# Fitting an antibody Fv to the strands of YabP

A phenylalanine stands out in this site on YabP, a sporulation protein from Clostridia. It lies in a largely hydrophobic patch of strands, bordered by acidic residues and lysines. Structures and outcomes here are computed rather than measured, so every verdict on binding is a prediction drawn from a modelled interface.

Target sequence: MERKSDIIQTQKSSIQLEDRKKLCLTGVVEVMSFNDEKIILNTVLGKLKIDGRNLKMDKLDVKNGDVMIDGYIESMIYGGKVKVKRKKKILKRIFNR

Starting Fv: VH: QITLKESGPTLVKPTQTLTLTCTFSGFSLSTKDVRLSWIRQPPGKALEWLALILHDGSTLNNPSLKSRLTVTKDTSKNQVVLTMTNMDPVDTATYYCARVYSKTSFDYWGQGTLVTVSS VL: DIQMTQSPSSLSTSVGDRVTITCRASQGVDSNLAWYQQKPGKAPKLLIYEASSLQSGVASRFSGSGSGTDFTFTISSLQPEDVATYFCQQNLFFPWTFGQGTKLEIK

Folding the sequences together gives this model.
Amino acid sequence: MERKSDIIQTQKSSIQLEDRKKLCLTGVVEVMSFNDEKIILNTVLGKLKIDGRNLKMDKLDVKNGDVMIDGYIESMIYGGKVKVKRKKKILKRIFNR
Amino acid sequence: QITLKESGPTLVKPTQTLTLTCTFSGFSLSTKDVRLSWIRQPPGKALEWLALILHDGSTLNNPSLKSRLTVTKDTSKNQVVLTMTNMDPVDTATYYCARVYSKTSFDYWGQGTLVTVSS
Amino acid sequence: DIQMTQSPSSLSTSVGDRVTITCRASQGVDSNLAWYQQKPGKAPKLLIYEASSLQSGVASRFSGSGSGTDFTFTISSLQPEDVATYFCQQNLFFPWTFGQGTKLEIK
Repeated sequence: MERKSDIIQTQKSSIQLEDRKKLCLTGVVEVMSFNDEKIILNTVLGKLKIDGRNLKMDKLDVKNGDVMIDGYIESMIYGGKVKVKRKKKILKRIFNR
Repeated sequence: QITLKESGPTLVKPTQTLTLTCTFSGFSLSTKDVRLSWIRQPPGKALEWLALILHDGSTLNNPSLKSRLTVTKDTSKNQVVLTMTNMDPVDTATYYCARVYSKTSFDYWGQGTLVTVSS
Repeated sequence: DIQMTQSPSSLSTSVGDRVTITCRASQGVDSNLAWYQQKPGKAPKLLIYEASSLQSGVASRFSGSGSGTDFTFTISSLQPEDVATYFCQQNLFFPWTFGQGTKLEIK
């Protein structure tokens, strides 16, 4: 049986940033790292690295995947690339039917 | 003066639930940059981080023990409580509570309490 | 989980000697590494945080260096009161993990 290899099931994840001081995130799966200069989260859309100063976890709701961070936000970077469906693989399957 | 002290039973039978209380003074968990952690040390072995509790009462637990650990706080009493279910002789250790300041290092520790799990 | 490997596991040396202990992380932890001293029957004491920052009230003969995966802890001139077990701890990734320690004794 062929795997569901090329389609990444994504769920919703949102980022709201107010005044570069209040950061609200949804779709958080786990907290990988947390200190006053760096927060690393796994989200349903991939790993998210947050750099800043005086970062504090204001609210952590792992059940619902909601995180609120206070502090001075300097950067937010998703790690890795969004997986792209492999056109050759998809077209091959379509034509061979 | 910052102090932490662990209290609770020193002898527990297998399958029983352990409840330990950390009573602290000289600081507050209501500030967002102060956190408290439970750590244990089996006799002659390395320290093992168990859990972190934040000011809002939320916790991060070591995945290897996640289903067995509950950490709660009572802000009015300056207390944090560790509950650990289904104790086993391999859980025999000295249990510490420690303060985590914003740099994620444990800057103040309680004296520790030895918990022996034995039939 | 990130494994922290210390070397040596034990060390016996003389008062006044330079002591070097190493700690290797199985993955990069940037500078998120602390060093602790633990004397028998006592709780650990924080000596070094962020790989190289000296904790307030800690003697200047203690120092730390390194980043990434390889870290070094140094006592520039060993004193009798430094007999203890020393261990490292990474605090970048959960779960936070500790080295197994280096037992330091005086000849």

Binder residues carry H: (heavy chain) or L: (light chain), and target residues have no prefix. Numbering is sequential along each chain. Each variant is made from and compared with the reference, the best design so far.

## CDR-H2 and the surrounding loops

H:S58W comes out behind in the prediction. The CDR-H2 serine rests against target L60. Tryptophan keeps that contact, adds a hydrogen bond to the L60 backbone and reaches D61, so the contacts do not explain the loss.

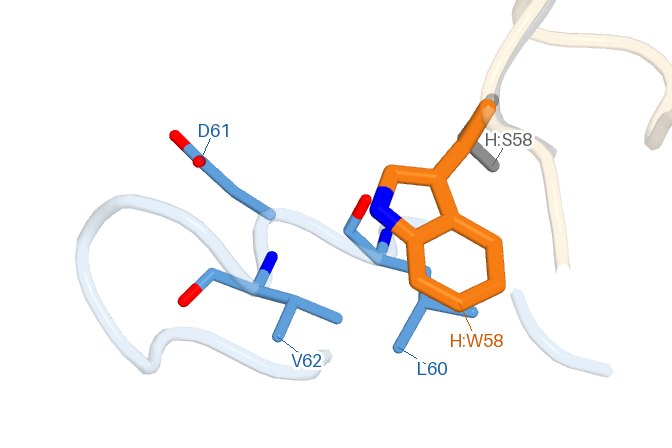
H:S58W near target L60, D61 and V62, with the old side chain gray, the new one orange and target residues blue. Here and below, any dashes link polar atoms that lie close in one sampled model; the discussion ignores those that don't recur across predictions.

H:L60V is predicted to be tolerated, without gain. The binder leucine lies against target V31 and L60, while the shorter valine only grazes L60. That packing seems to contribute little.

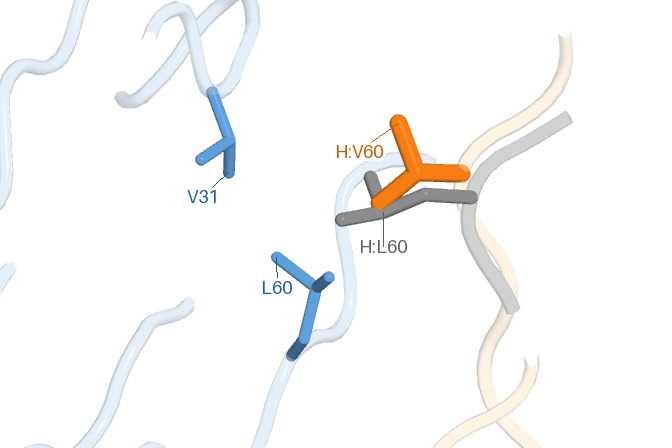
H:L60V beside target V31 and L60.

With H:R35Y, H:L54D and H:D56E together, predicted affinity decreases sharply. In the reference, H:R35 meets F34, H:L54 covers F34 and M57, and H:D56 hydrogen-bonds to the L60 backbone. The variant cannot be placed reliably. A carboxylate on the hydrophobic patch is a plausible cost, but no edit is isolated.

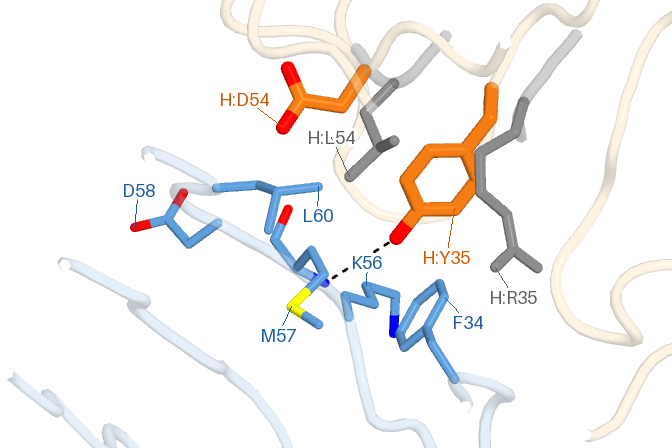
H:L54D and H:R35Y around target F34, M57 and L60.

The combination of H:D56S, H:K103T and L:F93D is far less likely to bind, by the model. The original residues supply, respectively, the bond to the L60 backbone, a salt bridge to D36, and a ring against M32, S33 and I40. No dependable pose emerges, and losing any of these could contribute.

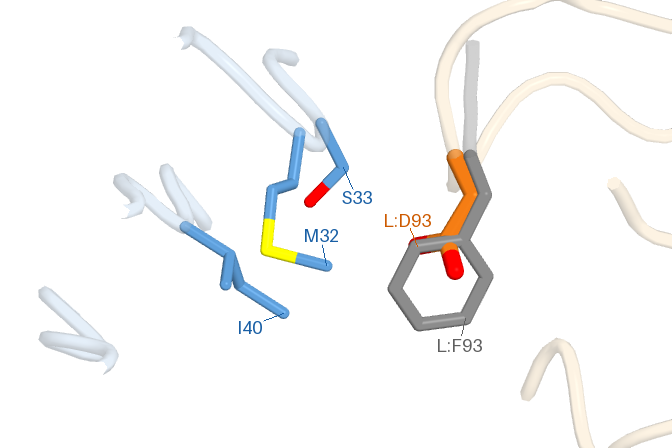
L:F93D with target M32, S33 and I40.

In CDR-H1, H:D33Q leaves computed binding about level. Both side chains lie against K56, which suggests that the negative charge is dispensable.

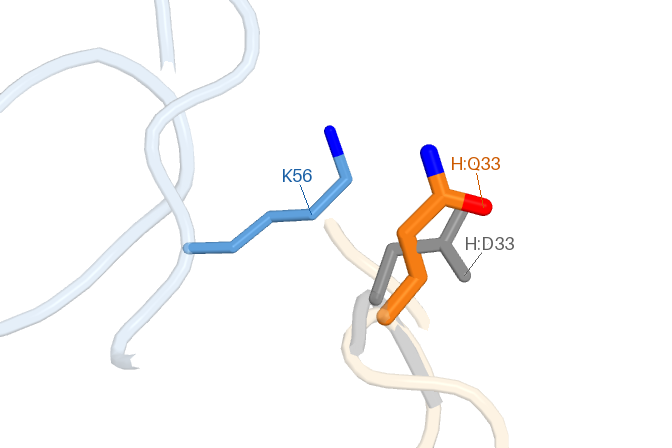
H:D33Q next to target K56.

## CDR-L3 along the V31–F34 strand

Computed binding goes down with L:F94M. The main-chain hydrogen bond with M32 survives, but packing shifts from V31, S33 and F34 to M32 and F34. A flexible methionine probably covers this strand less well than a flat ring.

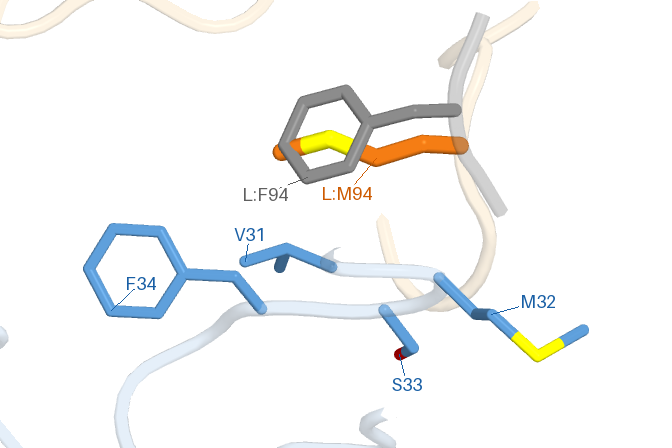
L:F94M along target V31, M32, S33 and F34.

H:V100I, L:D30E and L:F93Y together make little difference to the prediction. Neither residue at H:100 holds a lasting target contact, and glutamate preserves the K38 salt bridge. Tyrosine stays on S33 and I40 but leaves M32. Elsewhere, H:D33 gains a salt bridge to K56 and H:T104 loses N35. The starting design remains the reference.

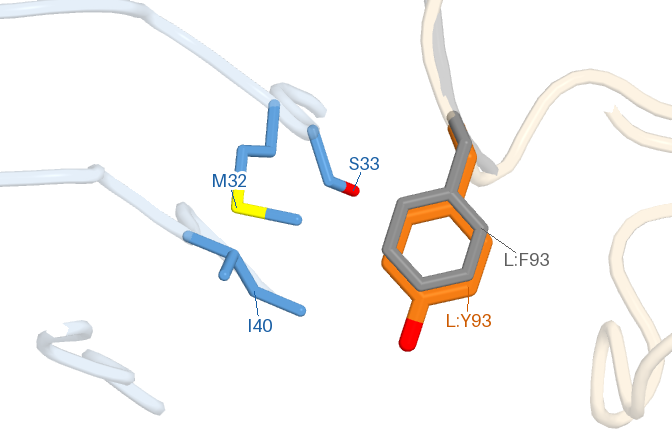
L:F93Y with target M32, S33 and I40.

## The K56–L60 strand

Predicted affinity increases with H:L54F, which becomes the reference. Leucine touches F34 and M57, whereas phenylalanine settles against M57 and L60. H:D33 also gains the K56 salt bridge, and H:R35 loses contact with F34. The larger nonpolar side chain probably fills this hydrophobic surface better.

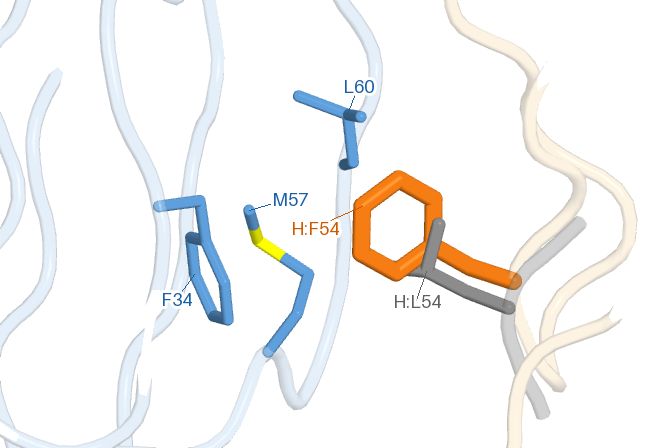
H:L54F among target F34, M57 and L60.

H:D33S is neutral in the prediction and is not kept. Serine gives up the salt bridge but still touches K56, again suggesting that charge matters little here.

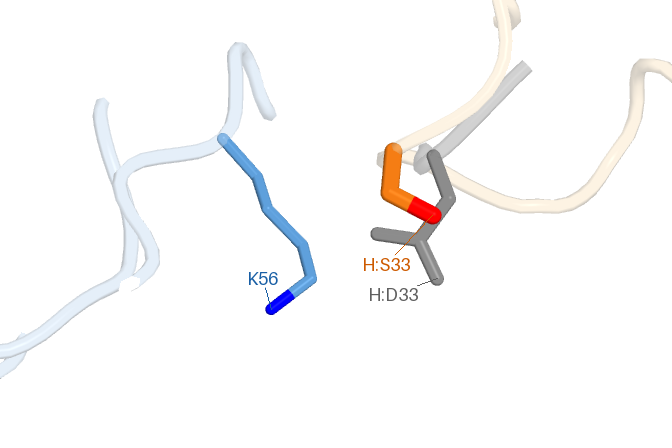
H:D33S next to target K56.

## The light chain at K38 and I40

L:D30E alone leaves predicted affinity essentially unchanged. Either acid in this CDR-L1 position reaches K38, whose flexible side chain may absorb the difference in length.

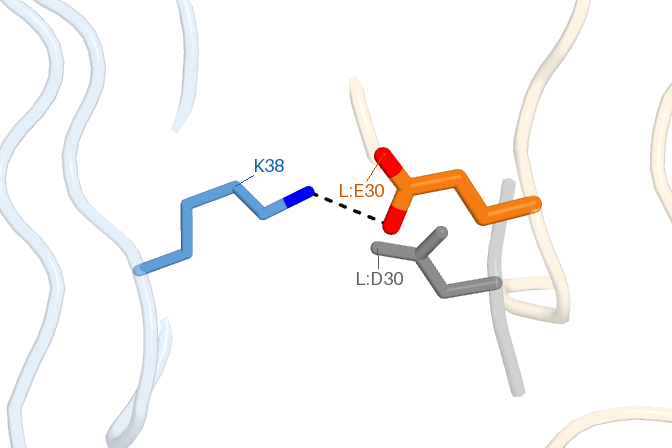
L:D30E facing target K38.

L:F93G is predicted to be damaging. The ring lies against S33 and I40 in this reference, while glycine only brushes M32 and S33. Lost packing is the likely cause, perhaps along with a looser loop, consistent with the earlier tolerance of tyrosine.

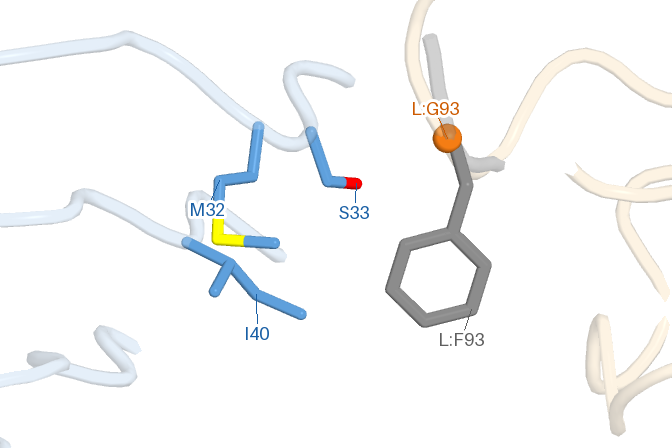
L:F93G with target M32, S33 and I40.

## CDR-H3 and CDR-L1 around F34–K38

H:T104N comes out ahead in the prediction and is carried forward. Threonine leans on N35, while asparagine hydrogen-bonds to the backbone of F34. Its amide appears to have the reach and geometry to satisfy a main-chain group there.

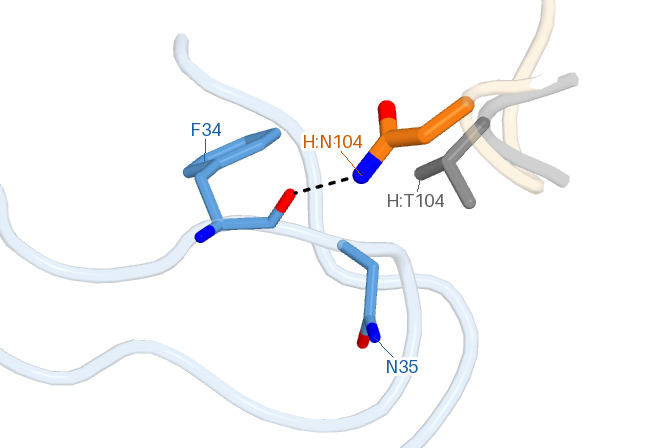
H:T104N beside target F34 and N35.

Computed binding holds steady with L:L33V, and the reference stays. Neither side chain makes a persistent contact with the target.

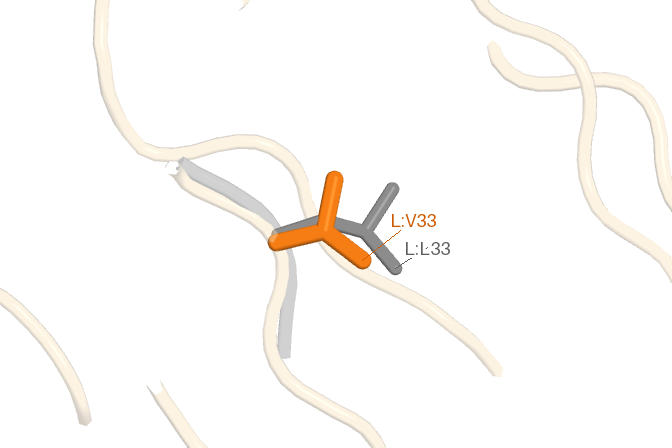
L:L33V, with no target residue near enough to draw.

On this reference, L:D30E again comes out level in the prediction. The K38 salt bridge persists, and a new main-chain hydrogen bond between H:S102 and D36 brings no evident benefit. Aspartate stays.

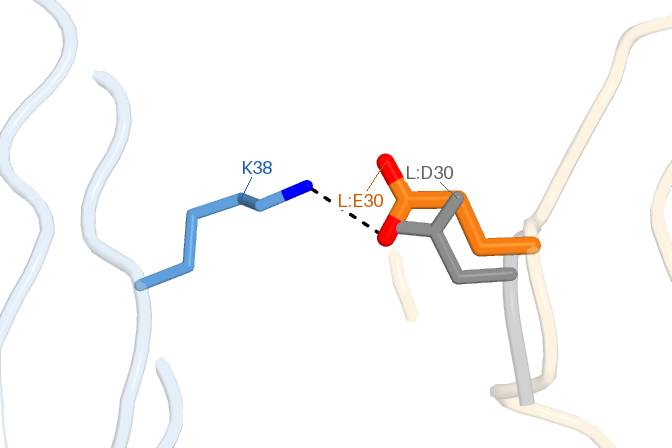
L:D30E with target K38.

Together, H:D33S, H:S102N and H:S105K are predicted to be advantageous, and all three enter the reference. H:S33 touches K56 without the salt bridge, H:N102 meets D36 as serine does, and H:105 has no stable target contact before or after. The gains appear in neighbours: the H:K103 backbone hydrogen-bonds to D36, and H:N104 rests against N35. Since H:D33S alone is neutral on an earlier reference, better seating of CDR-H3 is a reasonable inference, but no single edit can be credited.

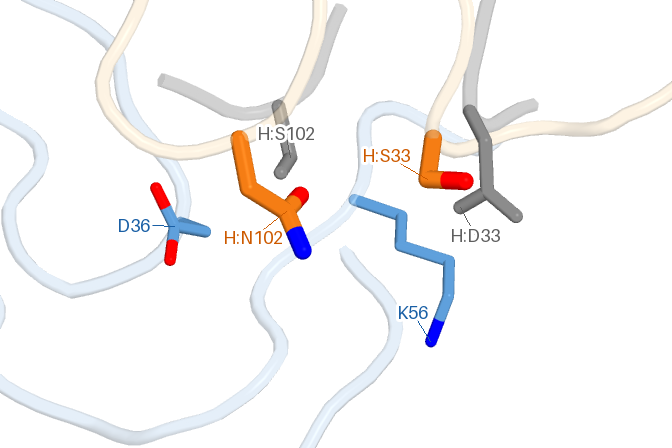
H:S102N and H:D33S with target D36 and K56.

## The loops surrounding F34

Computed binding goes down steeply with H:S58F, H:N102R and L:F94R. In the reference these positions contact L60, D36 and the V31–F34 strand, respectively, but the variant's placement is too uncertain to read. Arginine seems poorly suited to the hydrophobic strand, and the bulk at H:58 recalls H:S58W, though the effects cannot be separated.

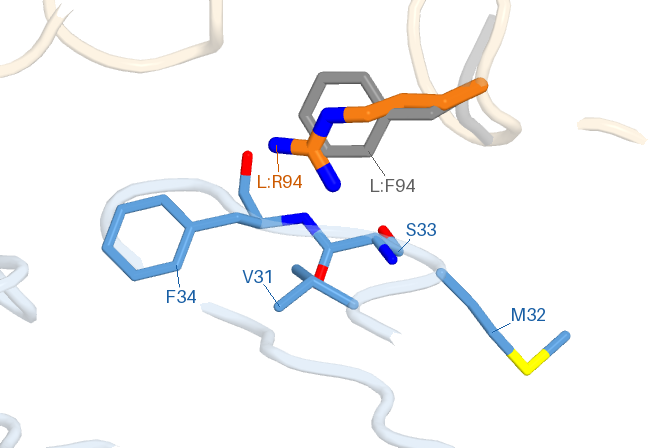
L:F94R near target V31–F34, with the variant laid onto the earlier design's pose.

H:H55Y, L:F94T and L:W96M together come out far behind in the prediction. Tyrosine trades histidine's bond to the M57 backbone for hydrogen bonds to D58. Threonine keeps the main-chain pairing with M32 and bonds to the V31 and M32 backbone, but its packing shrinks to F34. Methionine engages F34, which tryptophan only skims.

Elsewhere, H:L52 and H:L60 gain contact with F34, and L:L92 with S33, while H:N102 leaves D36, the H:K103 backbone loses its bond to D36, and L:F93 leaves M32. The new contacts apparently fail to offset the missing L:94 ring and the loosened CDR-H3, though the blame cannot be assigned to one edit.

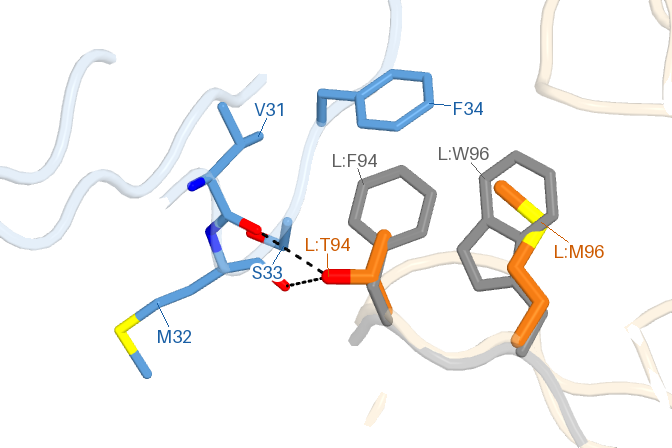
L:F94T and L:W96M along target V31–F34.

L:W96F is predicted to be tolerated but offers no advantage, so it is not kept. A faint contact with F34 disappears, suggesting that this position adds little directly.

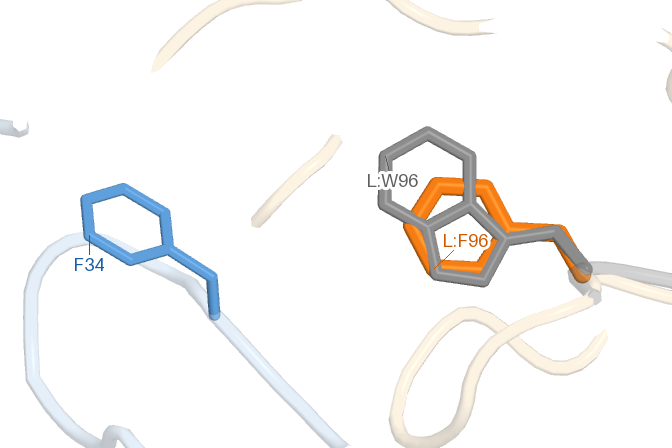
L:W96F near target F34.

## The whole interface

The best design carries H:D33S, H:L54F, H:S102N, H:T104N and H:S105K. By the model, it is far more likely to bind than the starting Fv, and its interface is predicted with confidence.

Final Fv: VH: QITLKESGPTLVKPTQTLTLTCTFSGFSLSTKSVRLSWIRQPPGKALEWLALIFHDGSTLNNPSLKSRLTVTKDTSKNQVVLTMTNMDPVDTATYYCARVYNKNKFDYWGQGTLVTVSS VL: DIQMTQSPSSLSTSVGDRVTITCRASQGVDSNLAWYQQKPGKAPKLLIYEASSLQSGVASRFSGSGSGTDFTFTISSLQPEDVATYFCQQNLFFPWTFGQGTKLEIK

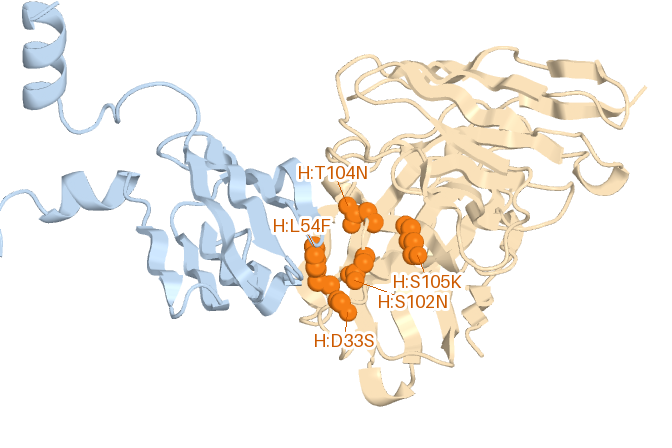
The final complex, with the target pale blue, the binder pale orange and side chains that differ from the start as orange spheres.

The predictions favor aromatic rings over the hydrophobic strands. In the final model, H:F54 covers F34, M57 and L60, L:F93 covers M32, S33 and I40, and L:F94 runs along V31–F34 while pairing with the M32 backbone. Beside them, the preference is for an amide at H:104 that bonds to the F34 backbone, with H:N102 and H:K105 supported only as part of a combination.

Complementary charges line the rim: H:K32 with D58 and D70, H:K103 with D36 and E37, and either acid at L:30 with K38. None of these charges is removed on its own, so their individual worth is unknown, while the charge at H:33 appears optional.

The predictions argue against removing the ring at L:93 or L:94 and against a bulky aromatic at H:58. Charged replacements at H:54, L:93 and L:94 also fare badly, although only in combined edits. Added hydrogen bonds do not by themselves ensure better predicted binding.